# Reading the interface between a minibinder and a fimbrial protein

The starting design is a helical, 80-residue minibinder, and its target is a fimbrial protein from Pseudomonadota.

Target sequence: MKKTLFSTALAAALGFVAMQASAADGTITFNGEVTDTTCTITGGGAATGTGNITVTLPTVSTSALAADGQTAGDTNFSLILGGGANCTNGKTAALWIETTQTPALDASTGALKNQTAGGAGNTQVRMVNPANSQPINLGINALVTNGATVIASSNQPAATIASNTATLKYTAQYLAKGGAATAGTVSTYLTYSMQYN

Starting binder sequence: SPKIVISNFLLSAATSGLDEKELEKLAKELKEYIDKEASEELLDKAYEDFIAVLKEELSEELAKFQEKNAKKLYEKVKSL

In silico complex, binder last:
Amino acid sequence: MKKTLFSTALAAALGFVAMQASAADGTITFNGEVTDTTCTITGGGAATGTGNITVTLPTVSTSALAADGQTAGDTNFSLILGGGANCTNGKTAALWIETTQTPALDASTGALKNQTAGGAGNTQVRMVNPANSQPINLGINALVTNGATVIASSNQPAATIASNTATLKYTAQYLAKGGAATAGTVSTYLTYSMQYN
Amino acid sequence: SPKIVISNFLLSAATSGLDEKELEKLAKELKEYIDKEASEELLDKAYEDFIAVLKEELSEELAKFQEKNAKKLYEKVKSL
């Protein structure tokens, strides 16, 4: 004849575990860092300025942008990180696109619409990673984290600060979108923060 | 965490087209970090995990590009 003591002990142990395990559906955990890491950011190549960076693109003919998807005017520029009080070696820097403050961002292309009223039509500015000559999707800033491993889910470059400096290399280009480009001026911008990991 | 720092170095190399001078500079910085704060075993583990995550999470073309460049840094560090 089995003792009720065995049945009572098992039920109590299972009941204790079950009660704690089913108290809520789960947690959403937020992890991050606010760092005092900061670098002075200056333009290099076709880029000029400090903090606020200007990239000057060449004048191109509409014949170079005669159909949707055509590109022209490839222009190399860089962001040079260095100086400042806490440009700390070992940190990795990459652009963080402030998408809510970047009204020109076109989610379908990952590029920047022309913001010049009455300017060039069917013309966007696209960023390219010169290391593989592939577009950067400016609408994607996500990192993939798996334990202690972090990778970039976008084609953006990242640069580790070494000897208190780092260089991020880009190419800017015109992109025809929606048909052949029409003549006019091009002016557009993105708003960024430098992300340090 | 030393593993996160190593992963950050690999990420920088993976996403960038470093020339030989830039690659050597980065490799020397990583080697110094490993010698002071980590180990060869942790470098090897971090590299294996980095490559595994690339292949699992990225498109084939992007993972191939990033693996090629991360491998250059890893091998350069091992040669120092």
């Amino acid at each position: 004849m089995k003792k009720t003591l065995f049945s009572t002990a098992l039920a109590a142990a299972l009941g204790f575990v079950a009660m704690q395990a089913s108290a809520a559906d789960g947690t959403i955990t937020f992890n991050g860092e606010v760092t005092d890491t900061t670098c002075t950011i200056t333009g290099g190549g076709a880029a000029t300025g400090t903090g606020n960076i200007t990239v000057t693109l060449p004048t191109v003919s509409t014949s170079a942008l005669a159909a949707d998807g055509q590109t022209a005017g490839d222009t190399n520029f860089s962001l040079i990180l260095g100086g400042g009080a806490n440009c700390t070696n070992g940190k990795t820097a990459a652009l963080w696109i402030e998408t809510t403050q970047t009204p020109a961002l076109d989610a379908s292309t990952g590029a920047l619409k022309n913001q010049t009223a009455g300017g060039a039509g069917n013309t966007q500015v696209r960023m390219v990673n010169p290391a593989n000559s592939q577009p950067i999707n400016l609408g994607i800033n996500a990192l993939v984290t798996n334990g202690a491993t972090v990778i970039a889910s976008s084609n953006q470059p990242a640069a580790t600060i070494a000897s208190n400096t780092a260089t991020l290399k880009y190419t800017a280009q015109y992109l025809a979108k929606g048909g052949a480009a029409t003549a006019g001026t091009v002016s557009t911008y993105l708003t960024y923060s430098m992300q340090y990991n | 965490s030393p593993k996160i720092v190593i992963s950050n170095f690999l990420l920088s190399a993976a996403t960038s087209g470093l020339d030989e001078k830039e690659l050597e500079k980065l490799a020397k910085e990583l080697k110094e970090y490993i010698d002071k704060e980590a180990s060869e075993e942790l470098l090897d583990k971090a590299y294996e995990d980095f490559i595994a995550v690339l292949k699992e999470e990225l498109s084939e073309e992007l993972a191939k590009f990033q693996e090629k460049n991360a491998k250059k840094l890893y091998e350069k560090v091992k040669s120092l």

All structures and binding outcomes here are predictions from modeled complexes, not measurements.

The binder's first helix lies across target strands, with L11 against the target's V150, I151, A152 and A158, and S12 against its A159 and T160. From the second helix, E22 forms a salt bridge with target K169. The third helix and following loop gather around target I151, while the fourth helix touches target A131, N132 and N155. Throughout, residues numbered above 80 belong to the target, and every substitution is in the binder.

## 1. L54I

Does the L54I variant enhance binding to the target?

Prediction: No, binding is essentially unaltered. Leucine and isoleucine both rest against target I151 from the third helix, so this hydrophobic contact seems to tolerate either shape. The starting design stays in place.

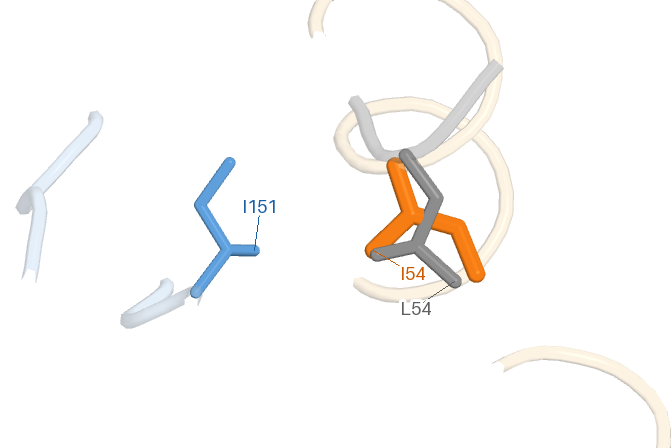
L54I beside target I151, with the old side chain gray, the new one orange and target residues blue. Dashes in these pictures mark polar contacts in a single prediction; the text counts only contacts that most of the models share.

## 2. V53S

Would V53S disrupt binding to the target?

Prediction: Yes, binding is weakened. In the third helix, valine fits against target N146, T149 and I151. The mutant has no reliable modeled placement, but small, polar serine probably supplies too little nonpolar surface.

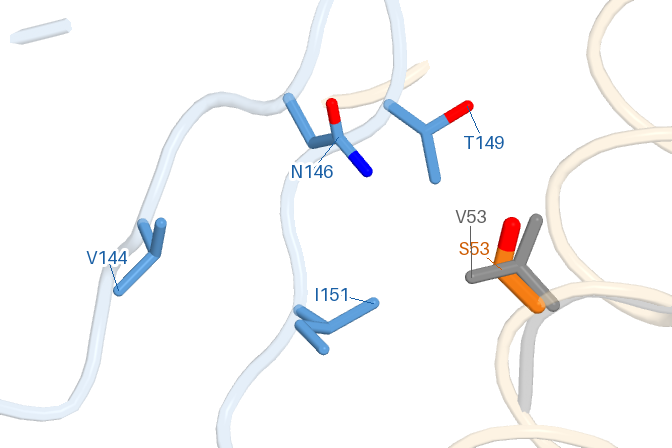
V53S near target V144, N146, T149 and I151.

## 3. F9W

Does F9W strengthen the binder's hold on the target?

Prediction: No, binding gets weaker. The phenylalanine leans from the first helix onto target T160. Tryptophan's larger ring system may not fit there, though the mutant's position is too uncertain to tell.

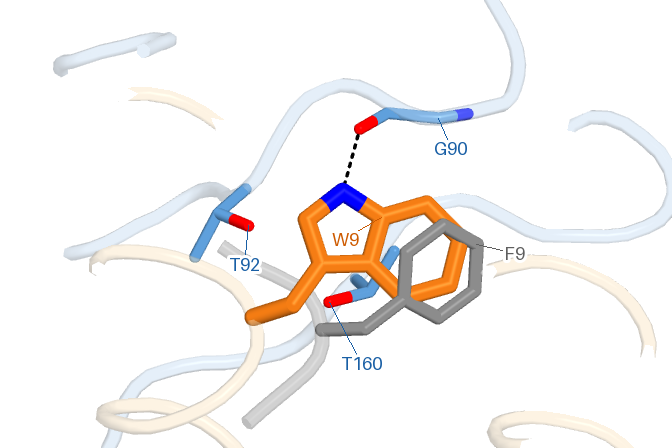
F9W near target G90, T92 and T160.

## 4. S16L

Does the S16L variant enhance binding?

Prediction: No, it reduces binding. This serine, in the loop after the first helix, only grazes target A131, P157 and A158. Leucine yields no dependable docking, perhaps because the spot cannot house a larger, nonpolar group.

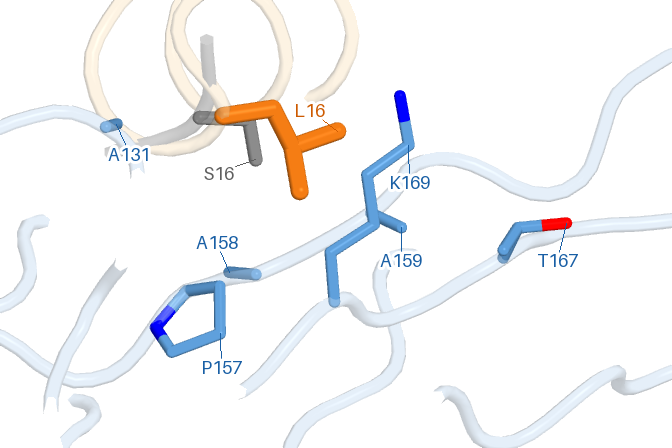
S16L near target A131, P157, A158 and A159.

## 5. E57I

Would E57I disrupt binding?

Prediction: Yes, severely. The third helix's glutamate lies against target V144 and I151. Isoleucine might seem a natural partner for them, yet the complex becomes uncertain. Glutamate's longer, flexible stem may reach them better.

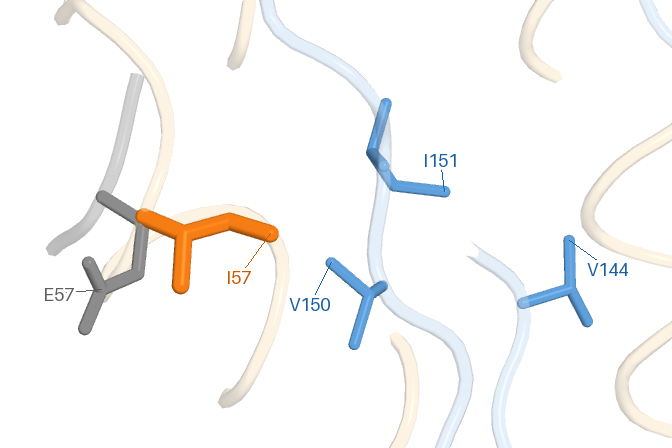
E57I near target V144, V150 and I151.

## 6. V53Q

Does V53Q strengthen binding?

Prediction: No, binding gets much weaker. Glutamine is longer and more polar than the valine nestled against target N146, T149 and I151, and no trustworthy arrangement emerges. Together with V53S, this suggests a preference for compact, nonpolar side chains.

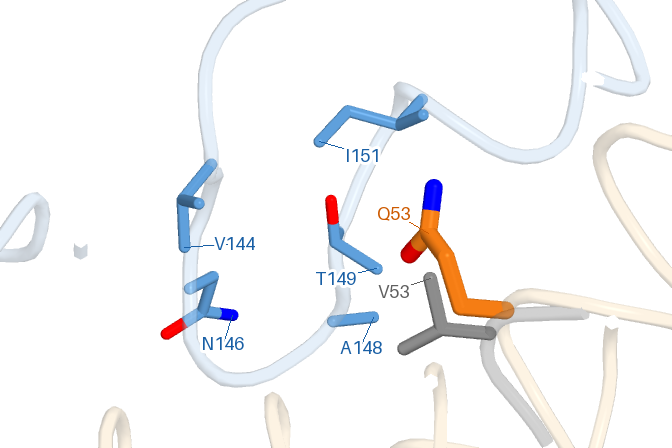
V53Q near target N146, A148, T149 and I151.

## 7. E57G

Does the E57G variant enhance binding?

Prediction: No, it greatly reduces binding. Glycine has no side chain to cover target V144 and I151, and it tends to loosen helices. Either effect could explain why the mutant finds no convincing position.

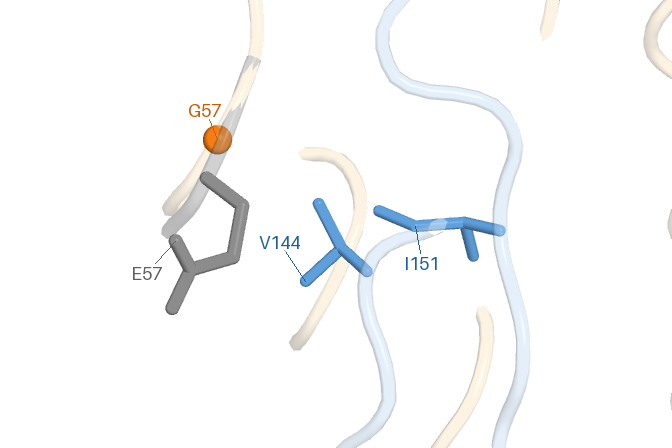
E57G overlaid on the earlier design's pose, near target V144 and I151.

## 8. L11R

Would L11R disrupt binding?

Prediction: No, it greatly enhances binding. Like leucine, arginine contacts target V150, I151 and A152. It gives up A158 but reaches L143 and hydrogen-bonds to N197. Its long stem probably preserves nonpolar packing while its tip finds a polar partner.

Nearby, binder S7 gains contact with T149, and N8 loses its hydrogen bond to the N197 backbone. Binder S12 now touches A158 and bonds to the side chain of T160 instead of its backbone. This mutant becomes the best design so far, and subsequent mutants build on it.

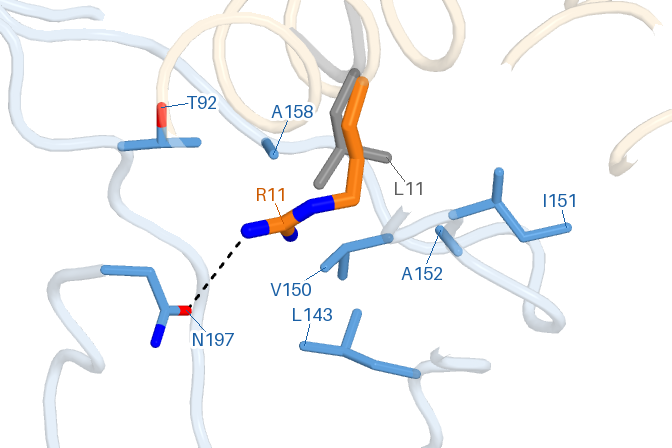
L11R near target L143, V150, I151, A152 and N197.

## 9. L58F

Does L58F strengthen binding?

Prediction: No, binding gets far weaker. From the loop after the third helix, leucine touches target I151 and S153. A rigid aromatic ring may crowd them, although the mutant's contacts cannot be assigned reliably.

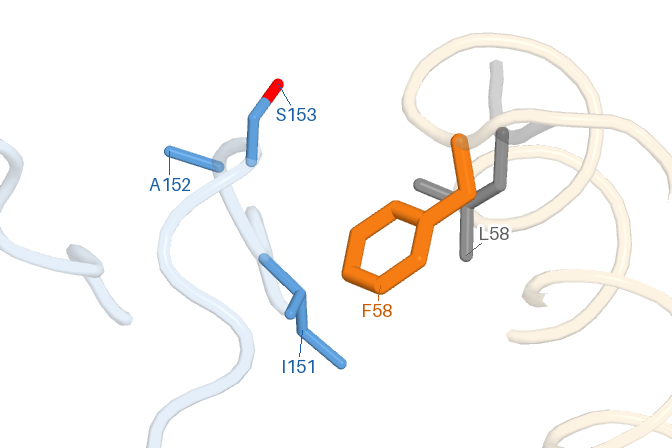
L58F near target I151, A152 and S153.

## 10. S16G

Does the S16G variant enhance binding?

Prediction: No, it sharply reduces binding. In the best design so far, S16 hydrogen-bonds to the backbone of target A158. Glycine removes the hydroxyl and frees the loop, which may explain the ill-defined complex.

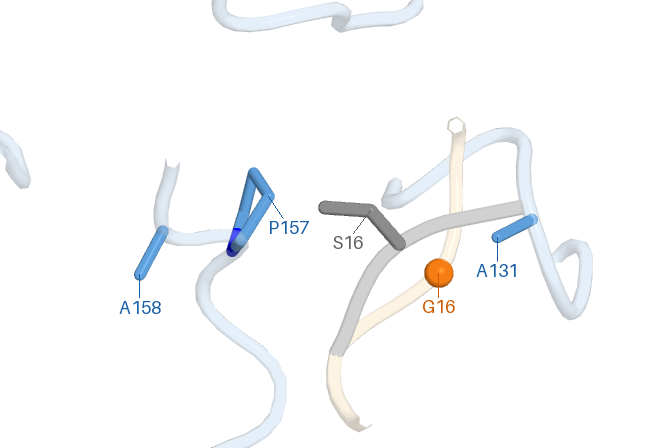
S16G overlaid on the earlier design's pose, near target A131, P157 and A158.

## 11. T15A

Would T15A disrupt binding?

Prediction: Yes, badly. At the end of the first helix, threonine touches target P157 and hydrogen-bonds to the A158 backbone, while its own backbone bonds to N129. The mutant's placement is doubtful, plausibly because alanine lacks both the hydroxyl and some packing surface.

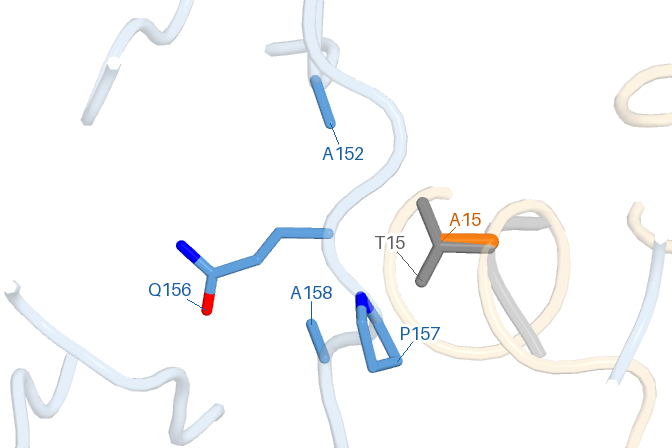
T15A overlaid on the earlier design's pose, near target Q156, P157 and A158.

## 12. T15W

Does T15W strengthen binding?

Prediction: No, binding gets much weaker, and no clear docking results. Tryptophan offers ample surface but, like alanine, lacks threonine's hydroxyl for the target A158 backbone. Its bulk may also obstruct the fit beside P157.

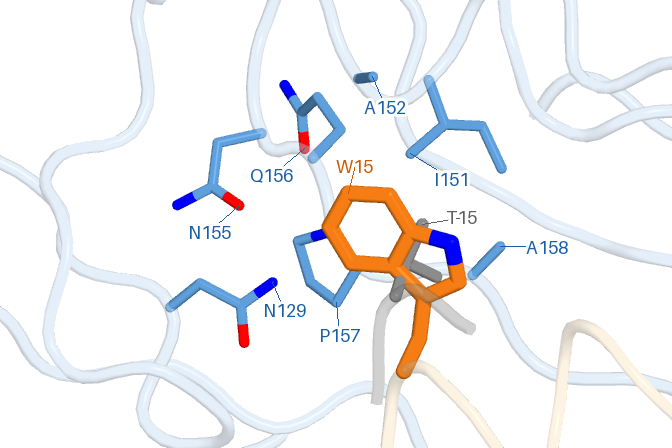
T15W near target N129, P157 and A158.

## 13. R11I

Does the R11I variant enhance binding?

Prediction: No, it greatly reduces binding. Isoleucine retains target L143, V150 and A152 but loses I151 and the N197 hydrogen bond. Binder F9 also leaves G90, and S12 loses packing against A158 and T160 despite gaining a bond to the T160 backbone. Since leucine also trails arginine, hydrophobicity alone seems insufficient here.

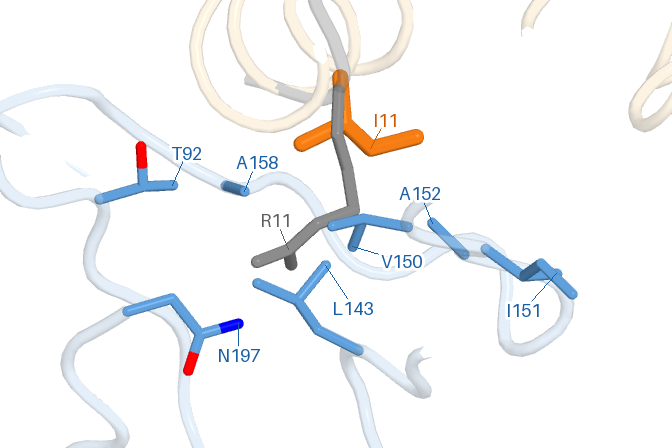
R11I near target L143, V150, I151, A152 and N197.

## 14. S16N

Would S16N disrupt binding?

Prediction: Yes, binding is weakened. Asparagine keeps the hydrogen bond to the target A158 backbone. Binder S12 loses packing against A158 but gains bonds to the A158 and T160 backbones. These contacts do not readily explain the decline, though serine's size may simply suit the loop.

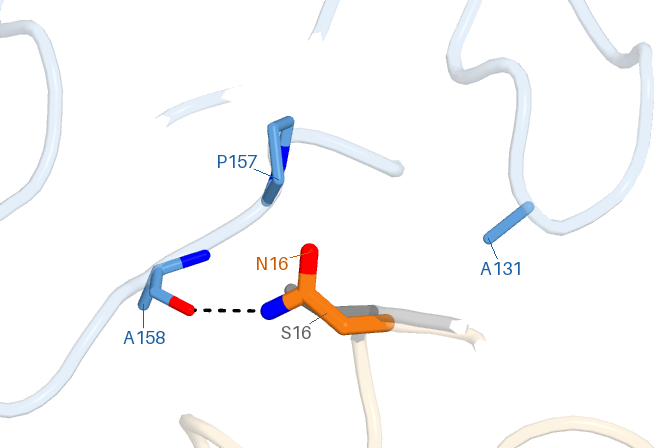
S16N near target A131, P157 and A158.

## 15. K25I

Does K25I strengthen binding?

Prediction: Yes, it strengthens binding. In the second helix, lysine touches target A162 and S163, whereas isoleucine touches only A162. A compact hydrophobic group probably suits that alanine better than a flexible, charged one. This mutant, carrying L11R and K25I, becomes the best design so far.

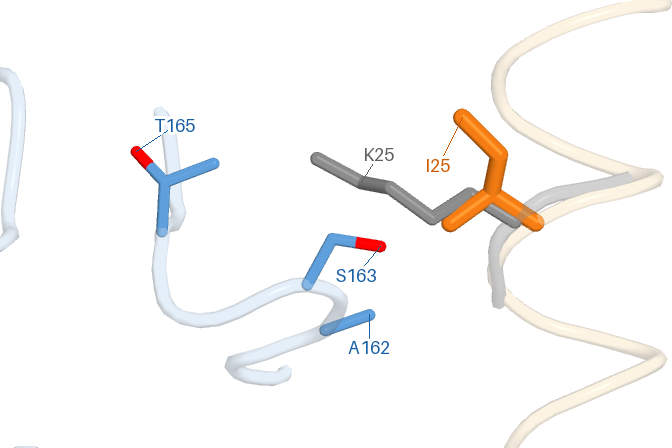
K25I near target A162, S163 and T165.

## 16. S7E

Does the S7E variant enhance binding?

Prediction: No, it sharply reduces binding. From the first helix, serine touches target T149 and hydrogen-bonds to the V150 backbone. Glutamate keeps the T149 contact and bonds there instead, while binder K3 loses touch with A148. The short link to the target backbone appears to matter more than its replacement.

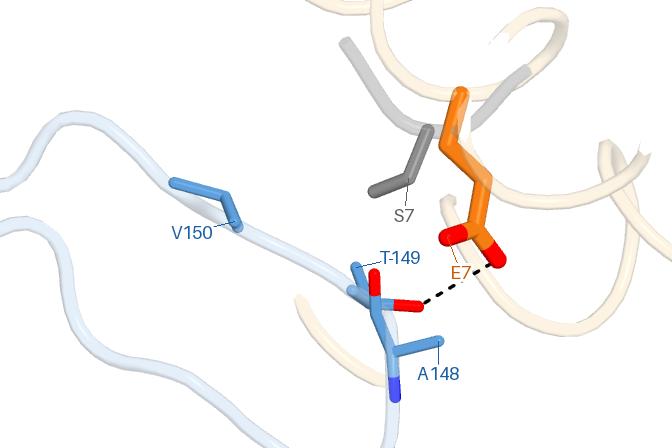
S7E near target A148, T149 and V150.

## 17. S12W

Would S12W disrupt binding?

Prediction: Yes, severely. The first helix's S12 sits close against target A158, A159 and T160, hydrogen-bonding to T160. The mutant cannot be placed with confidence, probably because tryptophan is too large for that gap.

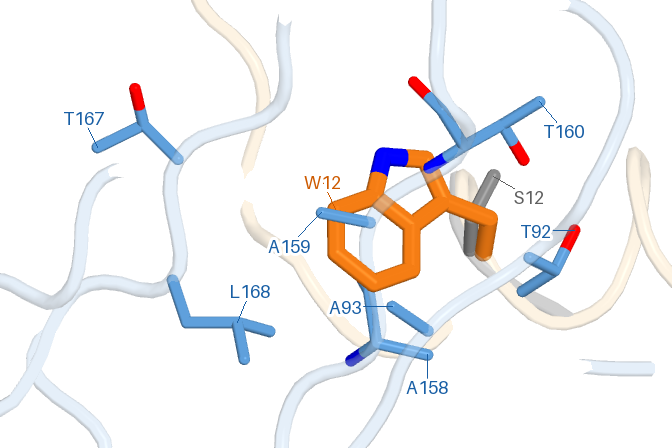
S12W overlaid on the earlier design's pose, near target A158, A159 and T160.

## 18. S12F

Does S12F strengthen binding?

Prediction: No, binding gets far weaker, again without a credible complex. Phenylalanine is smaller than tryptophan but still bulky, and it cannot supply serine's hydrogen bond to target T160. Both results suggest a site for a small, polar residue.

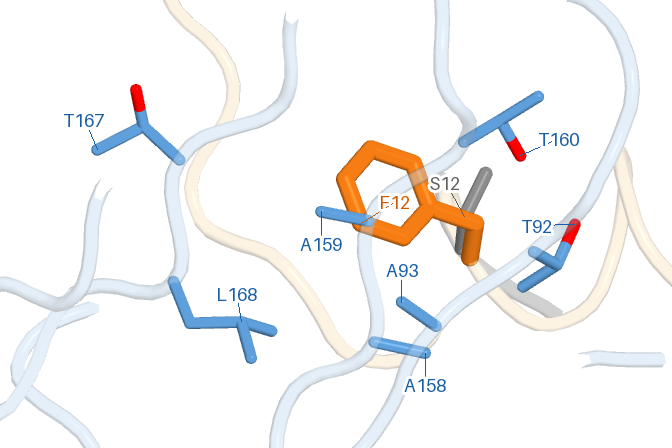
S12F overlaid on the earlier design's pose, near target A158, A159 and T160.

## What this target wants from a binder

The best design overall carries L11R and K25I. It has a confidently modeled interface and is predicted to bind far better than the starting design.

Final binder sequence: SPKIVISNFLRSAATSGLDEKELEILAKELKEYIDKEASEELLDKAYEDFIAVLKEELSEELAKFQEKNAKKLYEKVKSL

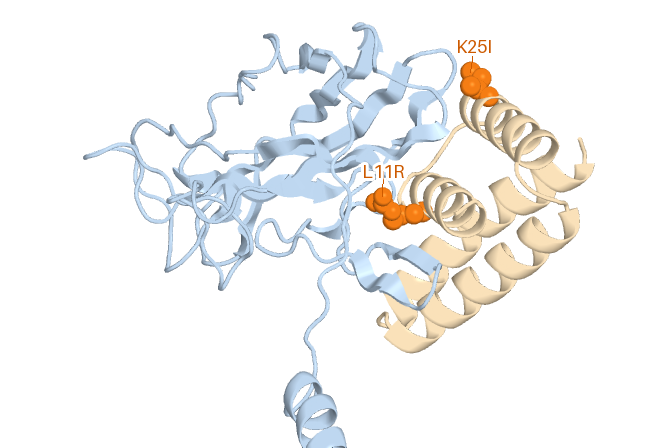
The final complex, with the target pale blue, the binder pale orange and side chains that differ from the start as orange spheres.

The predictions favor arginine at binder position 11, long enough to lie along target L143 and V150 through A152 while hydrogen-bonding to N197. Around it, they favor small hydroxyl side chains: S7 for the target V150 backbone, S12 for T160, and T15 and S16 for the A158 backbone.

Elsewhere, the models prefer close packing: binder F9 against target G90 and T160, I25 against A162, and V53, L54, E57 and L58 around I151. Position 54 accepts isoleucine as well, while position 57 does best with glutamate despite its nonpolar neighbors.

The predictions argue against larger aromatic groups at binder positions 9, 12, 15 and 58, polar replacements at 53, and trimming 15, 16 or 57 down to alanine or glycine. Longer side chains at 7 and 16 also fare worse, even when they still make a hydrogen bond.